# Side-chain changes in a nanobody against a Campylobacter MmcQ/YjbR protein

The nanobody covers a mostly helical surface of its target, an MmcQ/YjbR family DNA-binding protein from Campylobacter. Leucines and an isoleucine give this surface a nonpolar character, mixed with acidic, basic and polar side chains.

Target sequence: MMPVRKRVFSYIEEKFGSQGERIFDKHPEFAVFRHAKNRKWFAVFMRVDGGKLGLKSAHELEILNLKCKPDLAAILRDGDQILPAYHMNKKHWISVNLSSKIAPGQVEDLIDLSFELTR

Starting nanobody: DVQLVESGGGLVQAGGSLRLSCAASGFPLSTAINYWGRQAPGKGREWVSGILPGSGTTYYASSVKGRFTISRDNAKNTLYLQMNNLKPEDTALYYCATYKFAESPYDRSRDYWGQGTQVTVSS

Residues are numbered sequentially along each chain, without an antibody numbering scheme. All structures and binding effects here are computed, and only experiments could confirm them. Each variant is built on the best design so far, called the baseline, and compared with it.

1. F101R+S109Y, both in CDR3, is predicted to impair binding. The binder's F101 lies against target D112, L113 and E116. Arginine gives up that packing and hydrogen-bonds to the backbone of target R119, bringing like charges close together. Tyrosine at 109 still hydrogen-bonds to target E116, as serine does, and adds packing against E116 and L117. Elsewhere, binder P53 and Y99 lose touch with target D109 and L113, respectively. Lost packing and repulsion may outweigh the gains, though neither substitution is tested alone. The starting design remains the baseline.

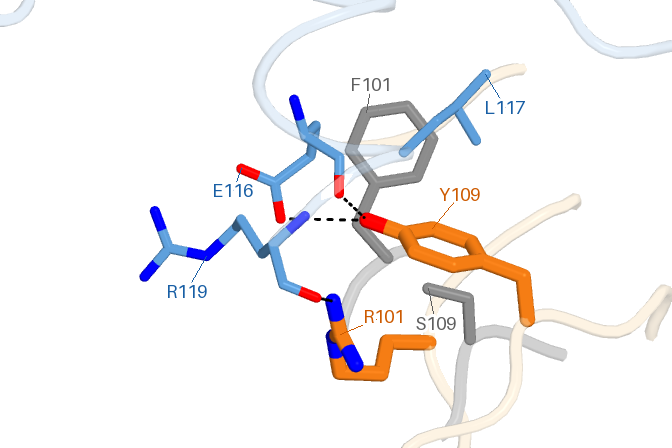
F101R+S109Y near target E116, L117 and R119, with the old binder laid onto the new pose, old side chains in gray, new ones in orange and target residues in blue. These views use one predicted model apiece and draw its polar contacts as dashes; only those that persist from model to model count as bonds in the text.

2. With T57A+F101Y, predicted binding is stronger. In CDR2, alanine rests against target Q106 just as threonine does. The tyrosine ring at 101 stays on target L113 and E116 but no longer meets D112. The binder's framework residue W47 also exchanges packing on target L72 for a hydrogen bond to D71. The contacts do not reveal which substitution matters, and both enter the baseline.

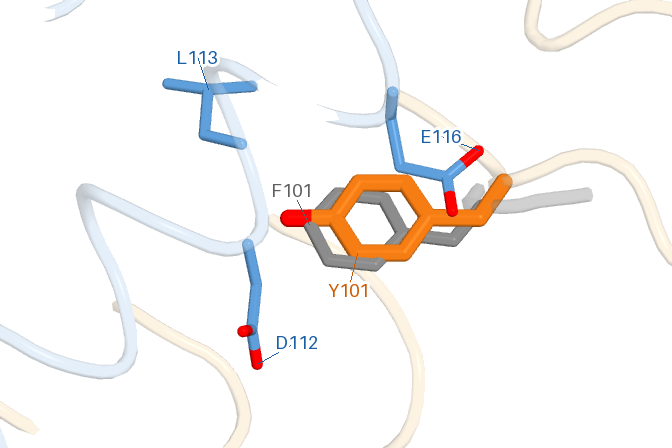
F101Y beside target D112, L113 and E116.

3. L52H+S55H, in CDR2, is predicted to impair binding severely. In the baseline, binder L52 leans on target D109, while S55 touches target G105 and hydrogen-bonds to D109 through both backbone and side chain. The variant cannot be placed reliably, so its contacts are unknown. The histidine rings may fit poorly around the aspartate, and the pair is dropped.

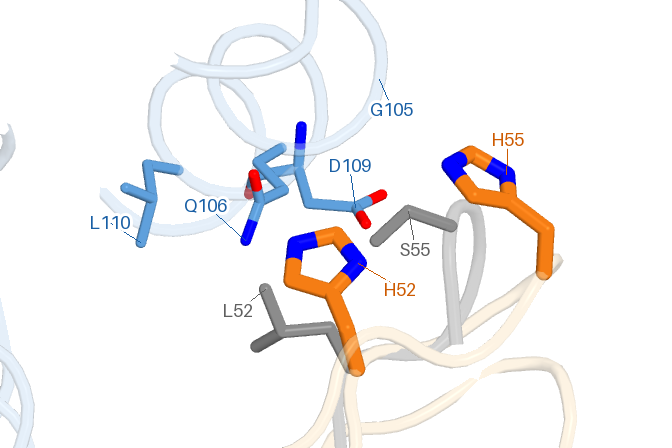
L52H+S55H laid onto the earlier design's pose, near target G105, Q106, D109 and L110.

4. A102Q leaves predicted binding about the same. This CDR3 alanine only grazes target E116 and R119, whereas glutamine lies against R119 and makes a backbone hydrogen bond to E116. Meanwhile, binder W47 returns to target L72 and loses its bond to D71. New local contacts need not add up to a better design, and the baseline keeps alanine.

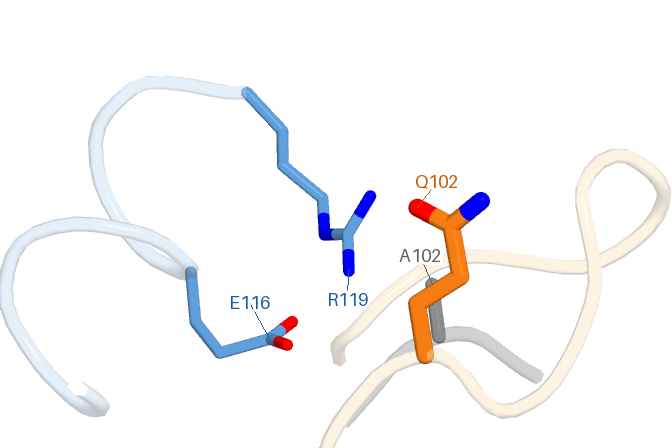
A102Q next to target E116 and R119.

5. S109M makes predicted binding much weaker. Methionine touches target E116 but lacks the hydroxyl with which serine hydrogen-bonds to it. The nanobody also shifts, and its G54, over in CDR2, loses a backbone hydrogen bond to target D109. A hydrogen-bond donor at this CDR3 position probably helps hold the pose, and serine stays.

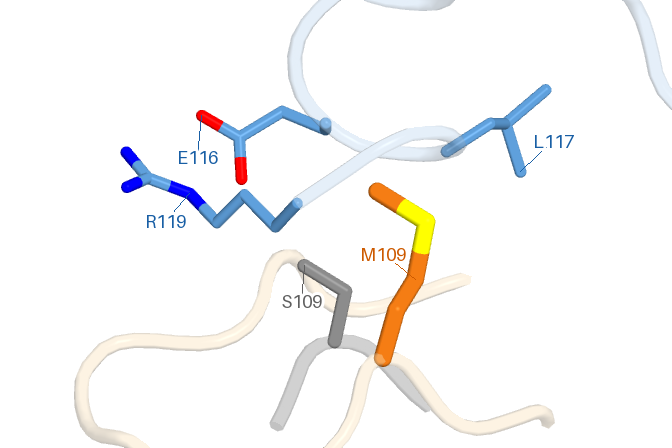
S109M with target E116, L117 and R119.

6. Y101R is predicted to impair binding sharply. Tyrosine covers target L113 and E116, but arginine contacts only E116. Although a positive side chain might seem a natural partner for glutamate, no salt bridge appears. A flat ring over the nonpolar leucine seems to matter more, which also fits variant 1. The baseline retains tyrosine.

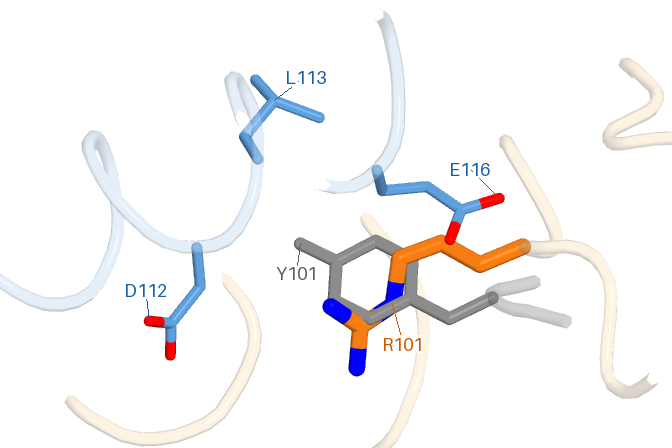
Y101R near target D112, L113 and E116.

7. After S55L, predicted binding is far weaker. Leucine merely brushes target G105, Q106 and D109, and the serine's hydrogen bonds to D109 disappear, along with the one from neighboring binder G54. Extra packing of binder S109 on target E116 does not compensate. A small polar residue probably lets this loop come close enough to offer its backbone to the aspartate, so S55 stays.

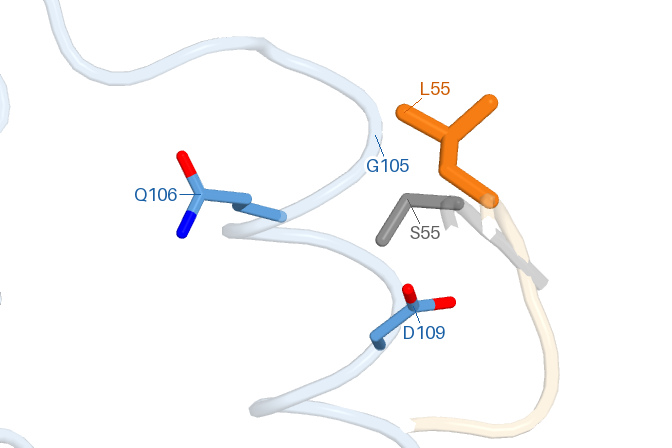
S55L beside target G105, Q106 and D109.

8. D111Q, in CDR3, is predicted to impair binding greatly. The binder's aspartate forms a salt bridge with target K69, while neutral glutamine finds no lasting partner on the target. With no other contact changing, the lost charge pair is the likely cause. Aspartate is kept.

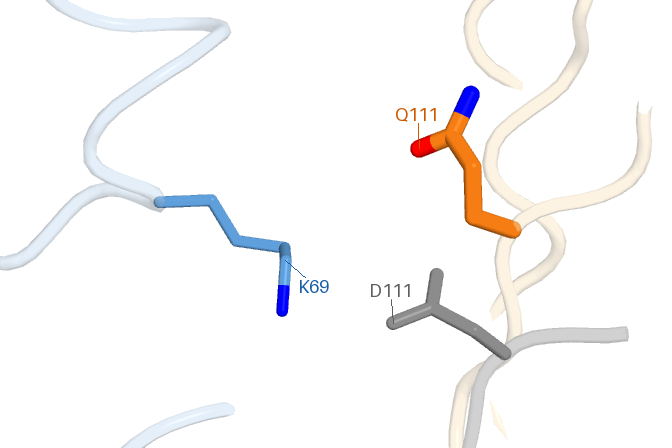
D111Q and target K69.

9. Y59F+Y99F is predicted to improve binding. Each substitution removes a hydroxyl and preserves a ring. In CDR2, F59 gives up a hydrogen bond to target Q106 and adds L72 to its contacts with I75 and L76. In CDR3, F99 meets the same target residues as tyrosine: K69, L113 and L117. Binder W47 again trades its bond to target D71 for packing on L72. Less polar rings plausibly suit these leucine-rich patches, though the gain belongs to the pair. Both are carried forward.

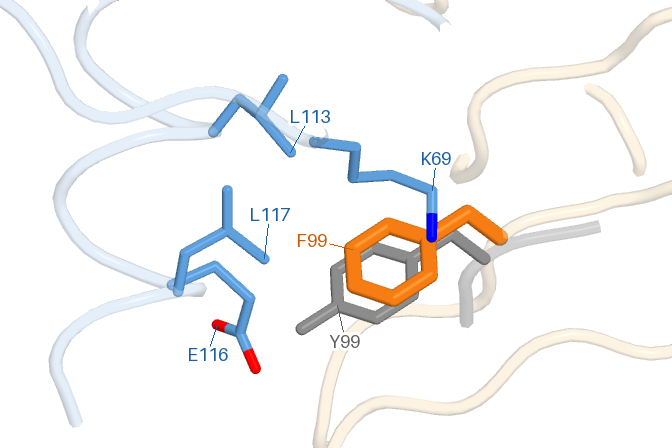
Y99F against target K69, L113 and L117.

10. G54K gives stronger predicted binding. Glycine offers only a backbone hydrogen bond to target D109. Lysine preserves it and reaches out to form a salt bridge with target E108 and a hydrogen bond with Y11, while binder S55 gains contact with target Q106. These additions apparently outweigh the nearby positive charge of target K15, and K54 joins the baseline.

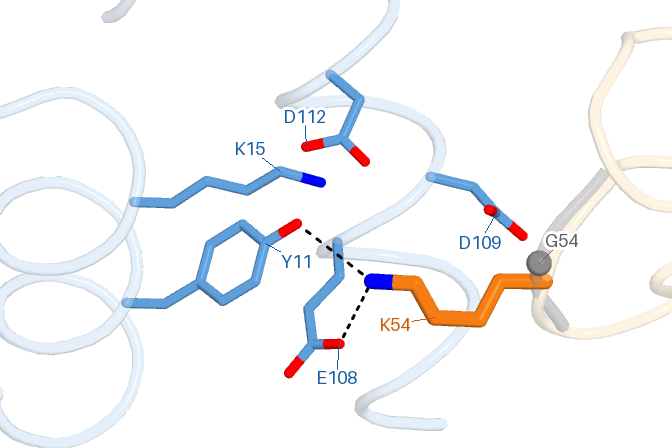
G54K among target Y11, K15, E108, D109 and D112.

11. With P53L+F59Y, predicted binding is much weaker. Proline sits against target D109, which leucine hardly reaches. Tyrosine at 59 recovers the hydrogen bond to target Q106 and loses L72. Binder K54 even gains a salt bridge to target D112. Losing proline's rigidity may unsettle CDR2, but this variant alone cannot separate the substitutions. Neither is adopted.

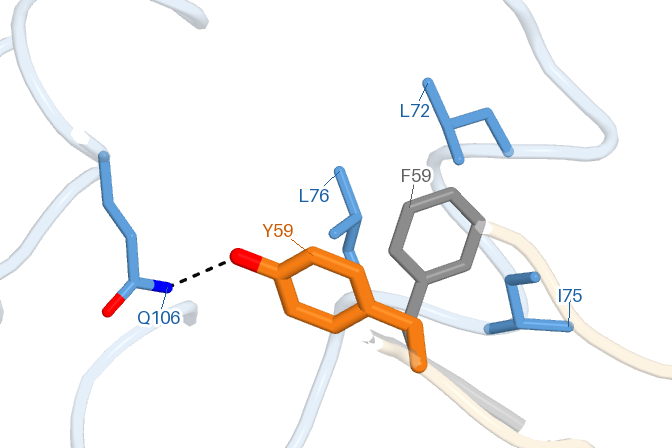
F59Y near target L72, I75, L76 and Q106.

12. F99Q is predicted to impair binding heavily. Phenylalanine spans target K69, L113 and L117, whereas glutamine touches only L113. A new backbone hydrogen bond from binder A102 to target E116 fails to make up the difference. This patch appears to need a broad ring, which tyrosine and phenylalanine both supply, and F99 remains.

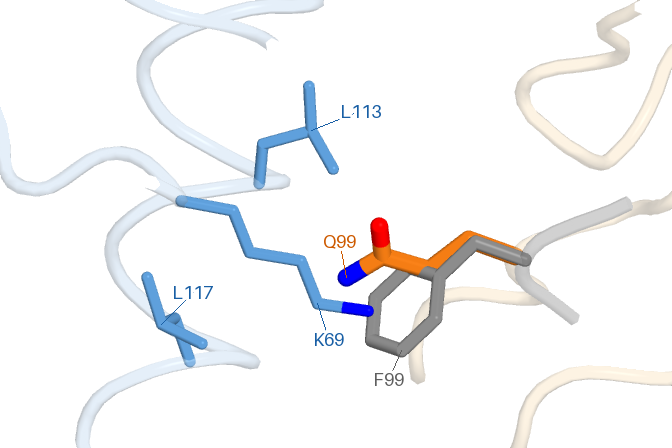
F99Q with target K69, L113 and L117.

13. R108T has essentially no effect on predicted binding. Neither arginine nor threonine at this CDR3 position makes a persistent contact with the target, which probably explains why both size and charge can change freely. The baseline is unchanged.

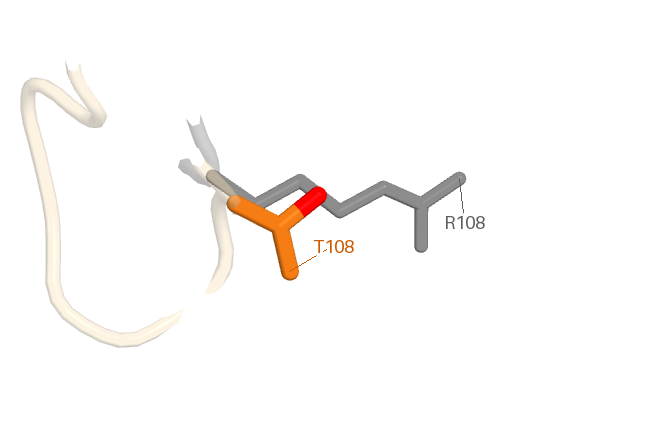
R108T, with no target residue close enough to be drawn.

14. For Y101P+D111G, predicted binding is far weaker. Proline keeps contact with target E116 but leaves L113, and glycine removes the salt bridge to target K69. Binder F99 and S109 gain packing on E116 without rescuing the design. The losses echo variants 6 and 8, so both substitutions may contribute, and both are discarded.

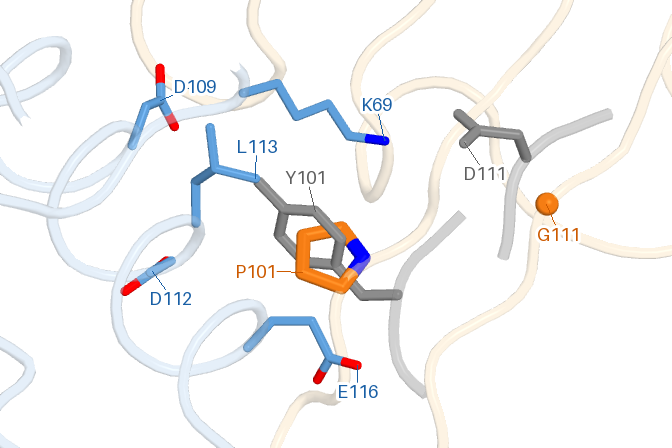
Y101P+D111G near target K69, D109, D112, L113 and E116.

15. F59Y on its own leaves predicted binding roughly unchanged. Tyrosine stays on target L76 and exchanges packing against L72 and I75 for a hydrogen bond to Q106, apparently an even trade. F59 stays in the baseline. The result points to P53L as the main liability in variant 11. It also hints that Y99F matters more in variant 9, although that substitution is never tested alone and the baseline has since changed.

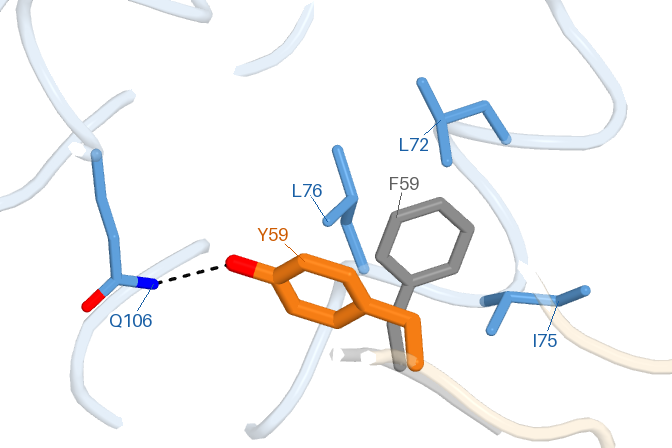
F59Y alongside target L72, I75, L76 and Q106.

The best design overall is variant 10, which carries G54K+T57A+Y59F+Y99F+F101Y. Its predicted binding is much stronger than that of the starting nanobody, and its interface is modelled with confidence.

Final nanobody: DVQLVESGGGLVQAGGSLRLSCAASGFPLSTAINYWGRQAPGKGREWVSGILPKSGATFYASSVKGRFTISRDNAKNTLYLQMNNLKPEDTALYYCATFKYAESPYDRSRDYWGQGTQVTVSS

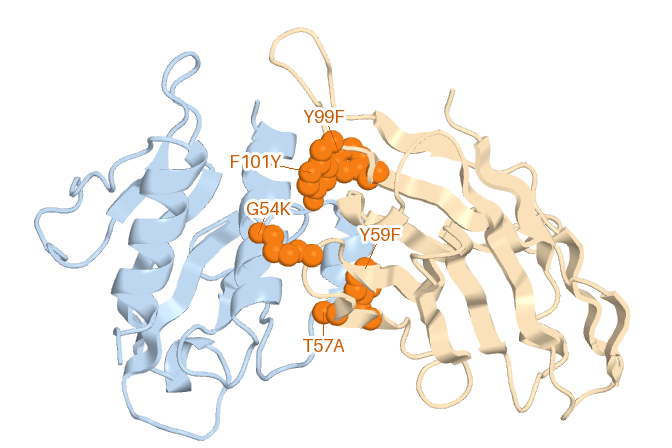
The whole final complex, with the target in pale blue, the binder in pale orange and side chains that differ from the start as orange spheres.

Against this target, the predictions favor aromatic rings over the nonpolar patches. Binder positions 99 and 101 cover target L113 and its neighbors, while either phenylalanine or tyrosine serves at 59, near target L76. In CDR2, they favor a loop fitted closely around target D109, with serine at 55, probably proline at 53, and a lysine at 54 that reaches target E108 and Y11. In CDR3, they favor serine at 109 to hydrogen-bond with target E116 and aspartate at 111 to pair with target K69. Binder positions 102 and 108 tolerate the substitutions tried but gain nothing from them. The changes to avoid, by these predictions, are replacing the rings at 99 or 101 with flexible polar chains, putting larger nonpolar residues in place of the serines at 55 and 109, and removing the negative charge at 111.